Client: What is the target?

Consultant: CsgE from Hymenobacter, a curli production assembly/transport component. The sequence may cover just one domain.

Target sequence: MPPAKLEEALRLMLRADSASQHAGAESAGLVLDQALSKPGHDFYDLFYNSFEAPPGSNDFTVLVGERPGRGNSSLVVLTVNDQELIETPLPTRLDQMEELVAQAVEIAQGFLVEAQNVSRQLESGRRTPLEVY

Client: And where does this nanobody sit on it?

Starting sequence: QVQLVESGGGLVQAGGSLRLSCAASGFTVSSHSMYWYRQAPGKEREWVAAIFASDGATRYADSVKGRFTISRDNAKNTVYLQMNSLKPEDTAVYYCNVFIFDPDDDIDNYWGQGTQVTVSA

This is the structural model for those sequences.
């Protein structure tokens, strides 16, 4: 095993010992289910199955939560790296839920790409392109 | 019937300001979370800002935070995006968006037609 792969395997094992988080070969982030209702868990399952972390993403957290809505309704809340990006009533039909999930995946993936771009600019010392005309 | 109509786009010099409007009909803007997106040529659609129905809290993409402000005027049933300190990379078509789930309607995800913003260097 190459030394870099051994070091990566060791880091993943140490994280598993010290924290209850999942690790994947293509992702070092968490996608957590904090929903309370069955429709909320259904949203999470659909989101999880559709979400693909952008290449190079690491140390991110995506959280599916619920907030009380009006009356008996619930609001799904999508949070990425402690920033709430979506708050929307949970749909009553599967086709509506699938459409919301597709948009939520797009939003989460785009947010992570933007965060990755900002991080690379800061690490490289590269200036923003606003000085290129 | 739900409709979103954006306006206020145009050509502006870098450092300038524009205010976009999203006039809504068929629902009450204060009762729904509302979103602004943008799409530059050859790029994927990008989330820009949100205003939440539950508490009126606002959220922004990192690239616009501190420069853009989302707000609403409930009397006019209109959502705004105030864009200050504009940069050439803000050049895009800007879209207003809402999800409204109606059990009698197959359309749940509503977009306006978009308004073009062009920021010259």

Consultant: Against a target strand around Glu84 to Glu87, the following loop, and a helix carrying Gln103. Numbering is sequential along each chain, not by antibody convention. Every structure and binding verdict here is computed, not measured.

Client: I'm thinking about Ser33 to Arg and Phe52 to Arg for the binder. Worth it?

Consultant: Probably not; binding is predicted to fall sharply. Ser33 in CDR1 hydrogen-bonds to target Glu87, while Phe52 in CDR2 lies along target Glu84 to Glu87. The variant has no reliable placement. Arginine complements an acidic strand in charge, but may fit poorly here.

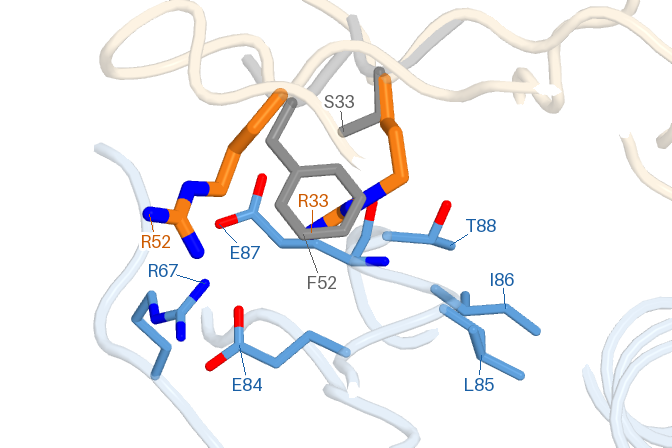
Phe52 to Arg and Ser33 to Arg overlaid on the earlier pose near target Glu84 to Glu87, with old side chains gray, new ones orange and target residues blue. Here and below, any dashes link polar atoms that lie close in one sampled model; the text goes by what most predictions agree on, which may be fewer bonds.

Client: Would Ser54 to Met, Phe99 to Leu and Asp108 to Tyr be preferred over the parent sequence?

Consultant: No, the parent is predicted to bind far better. Ser54 hydrogen-bonds to target Glu87, and CDR3's Phe99 and Asp108 rest against the helix. Methionine lacks serine's hydroxyl, but the pose becomes too uncertain to blame any one mutation.

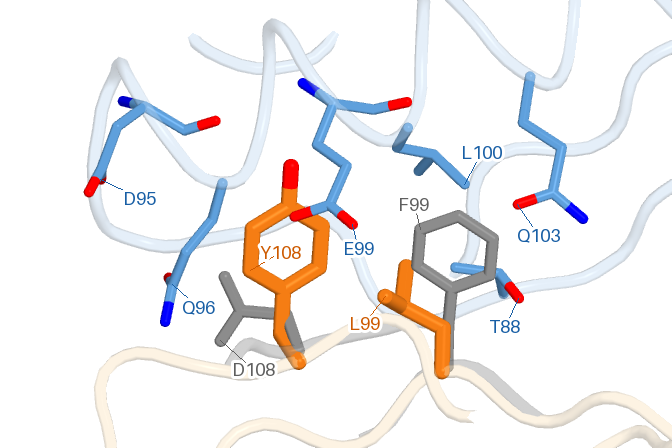
Phe99 to Leu and Asp108 to Tyr overlaid on the earlier pose near target Gln96, Glu99, Leu100 and Gln103.

Client: If Phe99 to Met and Ile107 to Val were adopted, would they be worth keeping?

Consultant: Yes, predicted binding improves, so this becomes the parent sequence. Flexible, nonpolar Met99 retains target Leu100 and Gln103 but leaves Glu99. Binder position 107 makes no lasting contact either way, while binder Asp102 gains a backbone hydrogen bond to target Gln96. CDR3 may settle better.

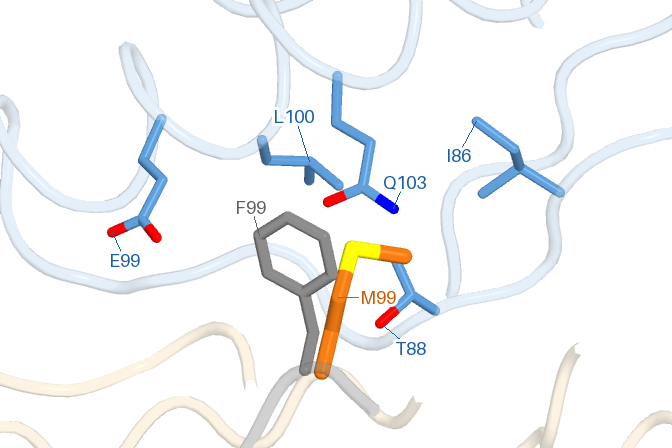
Phe99 to Met beside target Glu99, Leu100 and Gln103.

Client: Is Tyr35 to Gly with Phe101 to Tyr worth it?

Consultant: Probably not; a large loss of binding is expected, with no dependable pose. Glycine removes Tyr35's hydrogen bond to the backbone of target Glu87. Tyr101 adds a hydroxyl where phenylalanine nestles against target Pro91, Gln96 and Leu100. Either could be costly.

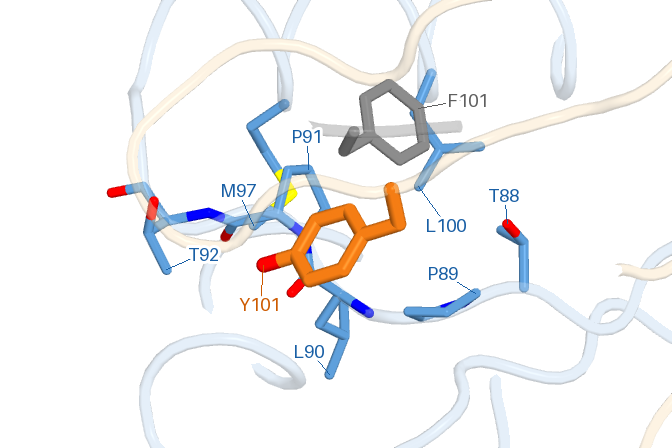
Phe101 to Tyr overlaid on the earlier pose near target Pro91 and Leu100.

Client: Would Met99 to Phe with Ile100 to Val be preferred?

Consultant: Yes, it is predicted to bind better, and both mutations carry forward. The restored ring reaches target Thr88 as well as Leu100 and Gln103. Binder position 100 makes no consistent contact before or after. The pose shifts: binder Tyr35 gains a hydrogen bond to target Thr88, while framework Trp47 leaves target Leu85. The gain may reflect this reseating.

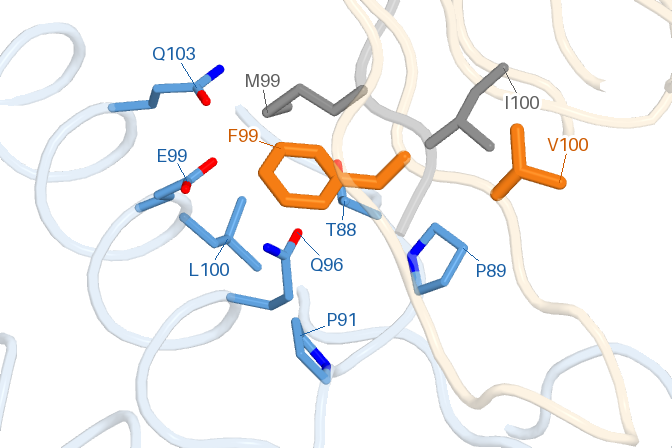
Met99 to Phe and Ile100 to Val near target Thr88, Leu100 and Gln103.

Client: Would Ser33 to Arg and Asp106 to Leu be worth keeping?

Consultant: No, modelled binding declines steeply. Ser33's hydrogen bonds to target Glu87 disappear, as do Asp106's to target Thr92 and Arg93, which leucine's side chain cannot make. In a different pose, Arg33 pairs with target Glu99 and Glu106, and Leu106 meets target Phe111. These new contacts apparently don't compensate.

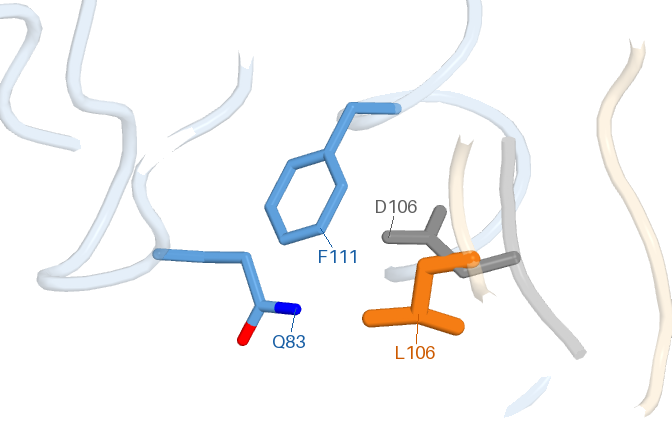
Asp106 to Leu near target Gln83 and Phe111, with the old binder overlaid on the new pose.

Client: How about Ser31 to Thr and Phe101 to Lys?

Consultant: Probably not worth it; predicted binding drops substantially. Thr31 only grazes target Arg70, where serine had no regular partner. Lys101 keeps the ring's contact with target Ser73 but loses Pro89. Its positive charge may be unwelcome near target Arg70.

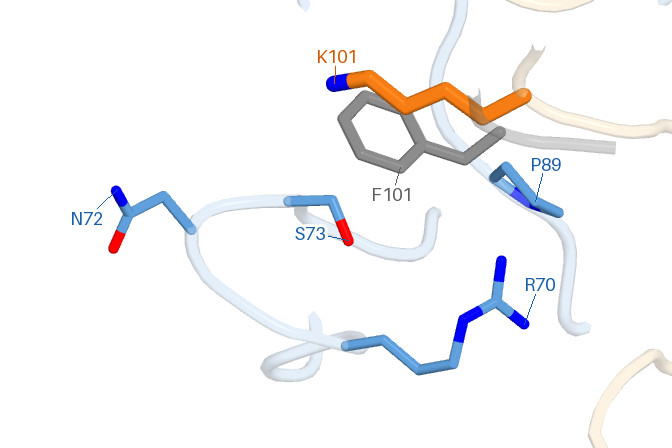
Phe101 to Lys beside target Arg70, Ser73 and Pro89.

Client: Would Ala53 to Asn with Asp106 to Ser beat the parent sequence?

Consultant: No, the parent is expected to bind much better. Binder position 53 just brushes target Glu87 either way, but Ser106 loses aspartate's hold on target Thr92 and Arg93. A carboxylate accepts hydrogen bonds well from a loop backbone, and serine is probably too short to substitute.

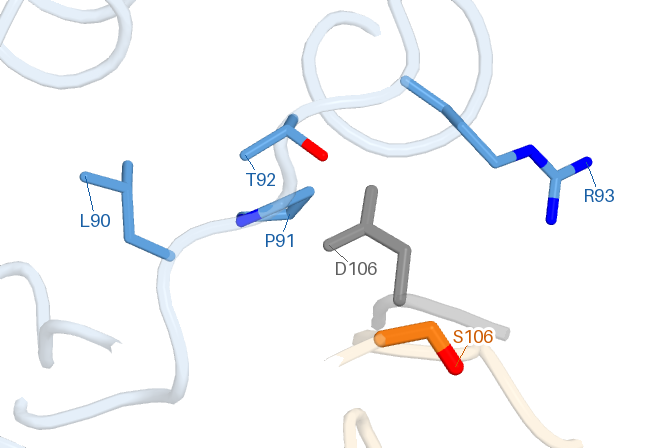
Asp106 to Ser beside target Thr92 and Arg93.

Client: If Ser31 to Asp, Tyr35 to Leu and Ser54 to Arg were adopted, should they stay?

Consultant: Yes, computed binding improves, giving a new parent sequence. Arg54 trades hydrogen bonds to target Glu87 for salt bridges with Glu84 and Glu87, despite lying against the target's positive Arg67. Asp31 lightly touches target Arg70. Leu35 gives up tyrosine's hydrogen bonds to the strand and skims target Ile107. The charge pairing looks helpful, but the three mutations share the credit.

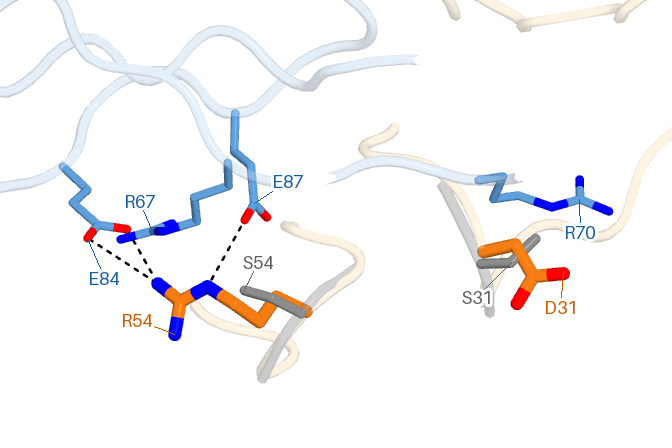
Ser54 to Arg and Ser31 to Asp near target Arg67, Arg70, Glu84 and Glu87.

Client: Are Leu35 to Tyr and Pro103 to Ala worth it?

Consultant: Probably not; binding is predicted to fall a long way. Tyr35 regains its hydrogen bond to target Thr88, but binder Val107 loses a backbone bond to target Arg93. Neither proline nor alanine holds the target directly, so proline may matter by stiffening CDR3.

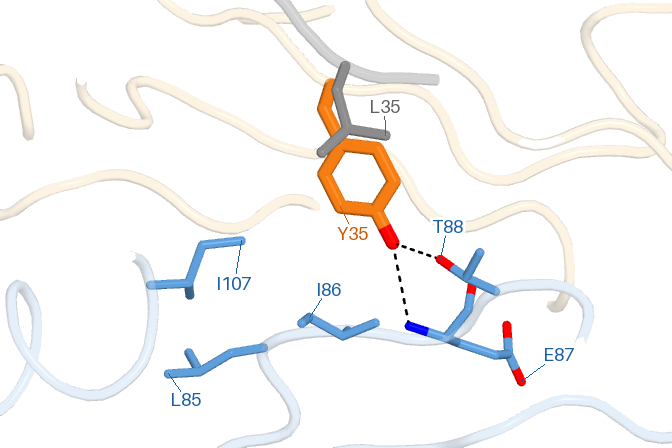
Leu35 to Tyr beside target Glu87, Thr88 and Ile107.

Client: Would Phe52 to Leu with Asn97 to Tyr be preferred?

Consultant: No, the parent has a wide predicted lead, and the variant finds no convincing pose. Leucine lacks the flat ring that covers target Glu84 to Ile86. Bulky tyrosine replaces a compact amide that hydrogen-bonds to target Gln103.

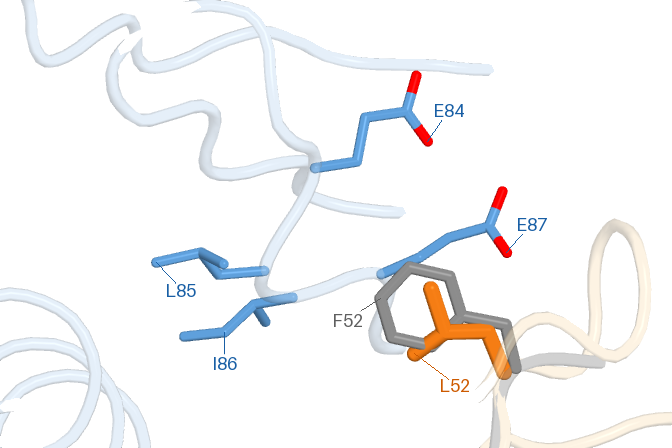
Phe52 to Leu overlaid on the earlier pose beside target Glu84 to Glu87.

Client: Would Arg54 to Ser and Phe101 to Ala be worth keeping?

Consultant: Not especially; predicted binding barely changes, so the parent sequence stays. Ser54 swaps the salt bridges for hydrogen bonds to target Glu87, and Ala101 touches target Pro89 instead of Ser73. Neither large side chain seems essential. Binder Val107's bond to target Arg93 goes here too, so that loss alone is unlikely to explain the earlier drop.

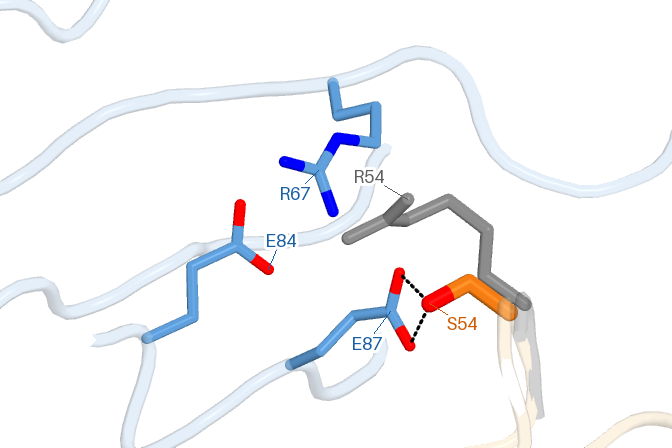
Arg54 to Ser beside target Arg67, Glu84 and Glu87.

Client: What about Arg54 to Ser, Arg59 to Pro and Pro103 to Ala?

Consultant: Probably not; much weaker binding is expected, with no trustworthy placement. Ser54 was just tolerated, so suspicion falls on the others. Proline cannot reproduce Arg59's hydrogen bond to the backbone of target Glu84 and may distort the binder's strand. Ala103 may again loosen CDR3.

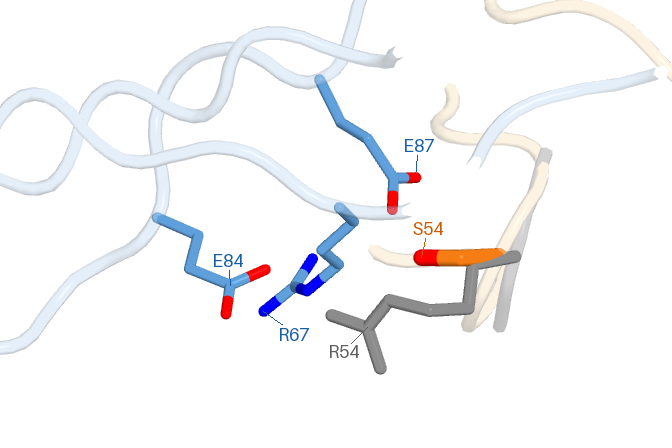
Arg54 to Ser overlaid on the earlier pose near target Arg67, Glu84 and Glu87.

Client: Would Phe52 to His, Phe101 to His and Val107 to Asn be preferred?

Consultant: No, the parent is predicted to bind far better, and the variant's pose is unresolved. Polar groups replace nonpolar ones at three contacts: Phe52 on the target strand, Phe101 on target Ser73, and Val107 on target Pro89, Leu90 and Pro91. Burying them may cost too much.

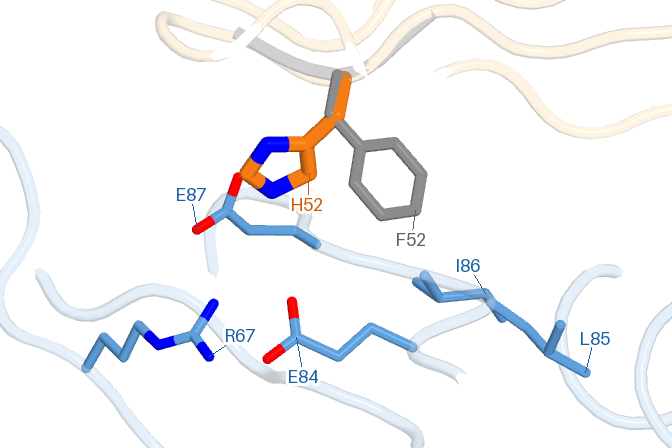
Phe52 to His overlaid on the earlier pose beside target Glu84 to Glu87.

Client: Should Phe52 to Tyr and Asp108 to Thr be kept?

Consultant: No, modelled binding declines markedly. The pose shifts and Tyr52 leaves the target strand. Thr108 gives up aspartate's salt bridge with target Arg93 and merely brushes target Asn72. The added hydroxyl or the lost charge could be responsible.

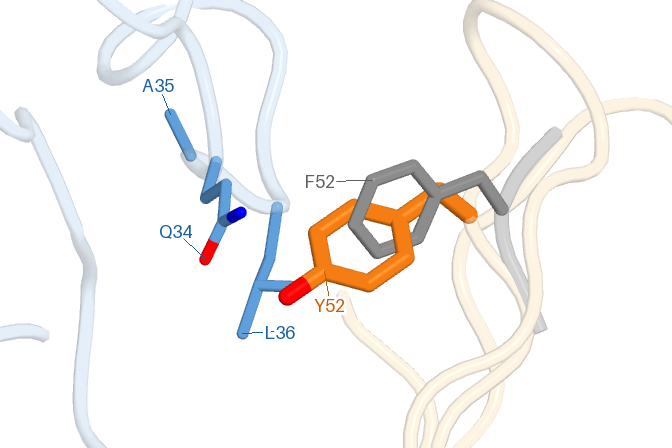
Phe52 to Tyr near target Gln34, Ala35 and Leu36, with the old binder overlaid on the new pose.

Client: Which design is best overall?

Consultant: The one carrying Ser31 to Asp, Tyr35 to Leu, Ser54 to Arg, Ile100 to Val and Ile107 to Val. It is predicted to bind far better than the start, with a confidently modelled interface.

Final sequence: QVQLVESGGGLVQAGGSLRLSCAASGFTVSDHSMLWYRQAPGKEREWVAAIFARDGATRYADSVKGRFTISRDNAKNTVYLQMNSLKPEDTAVYYCNVFVFDPDDDVDNYWGQGTQVTVSA

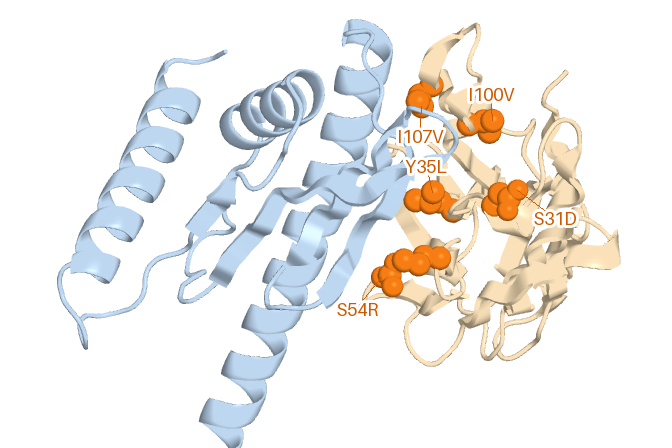
The final complex, target pale blue and binder pale orange, with side chains that differ from the start as orange spheres.

Client: So what does this target want from a binder?

Consultant: The predictions favor three contact patches. On the target strand, use Phe52's nonpolar ring, with small Ser33 and long Arg59 hydrogen-bonding to the backbone, and arginine or serine at 54 facing Glu87. On the target loop, use nonpolar Val107 against Pro89 to Pro91, and acidic Asp106 and Asp108 toward Thr92 and Arg93. On the helix, use hydrophobic Phe99 against target Leu100, with the amides of Asn97 and Asn109 bonding to target Gln103.

In the binder, avoid replacing Phe52, Asp106 or Pro103, or putting arginine at 33 or lysine at 101. Each occurs only in designs with large predicted losses, though always alongside other mutations, so the individual blame remains an inference.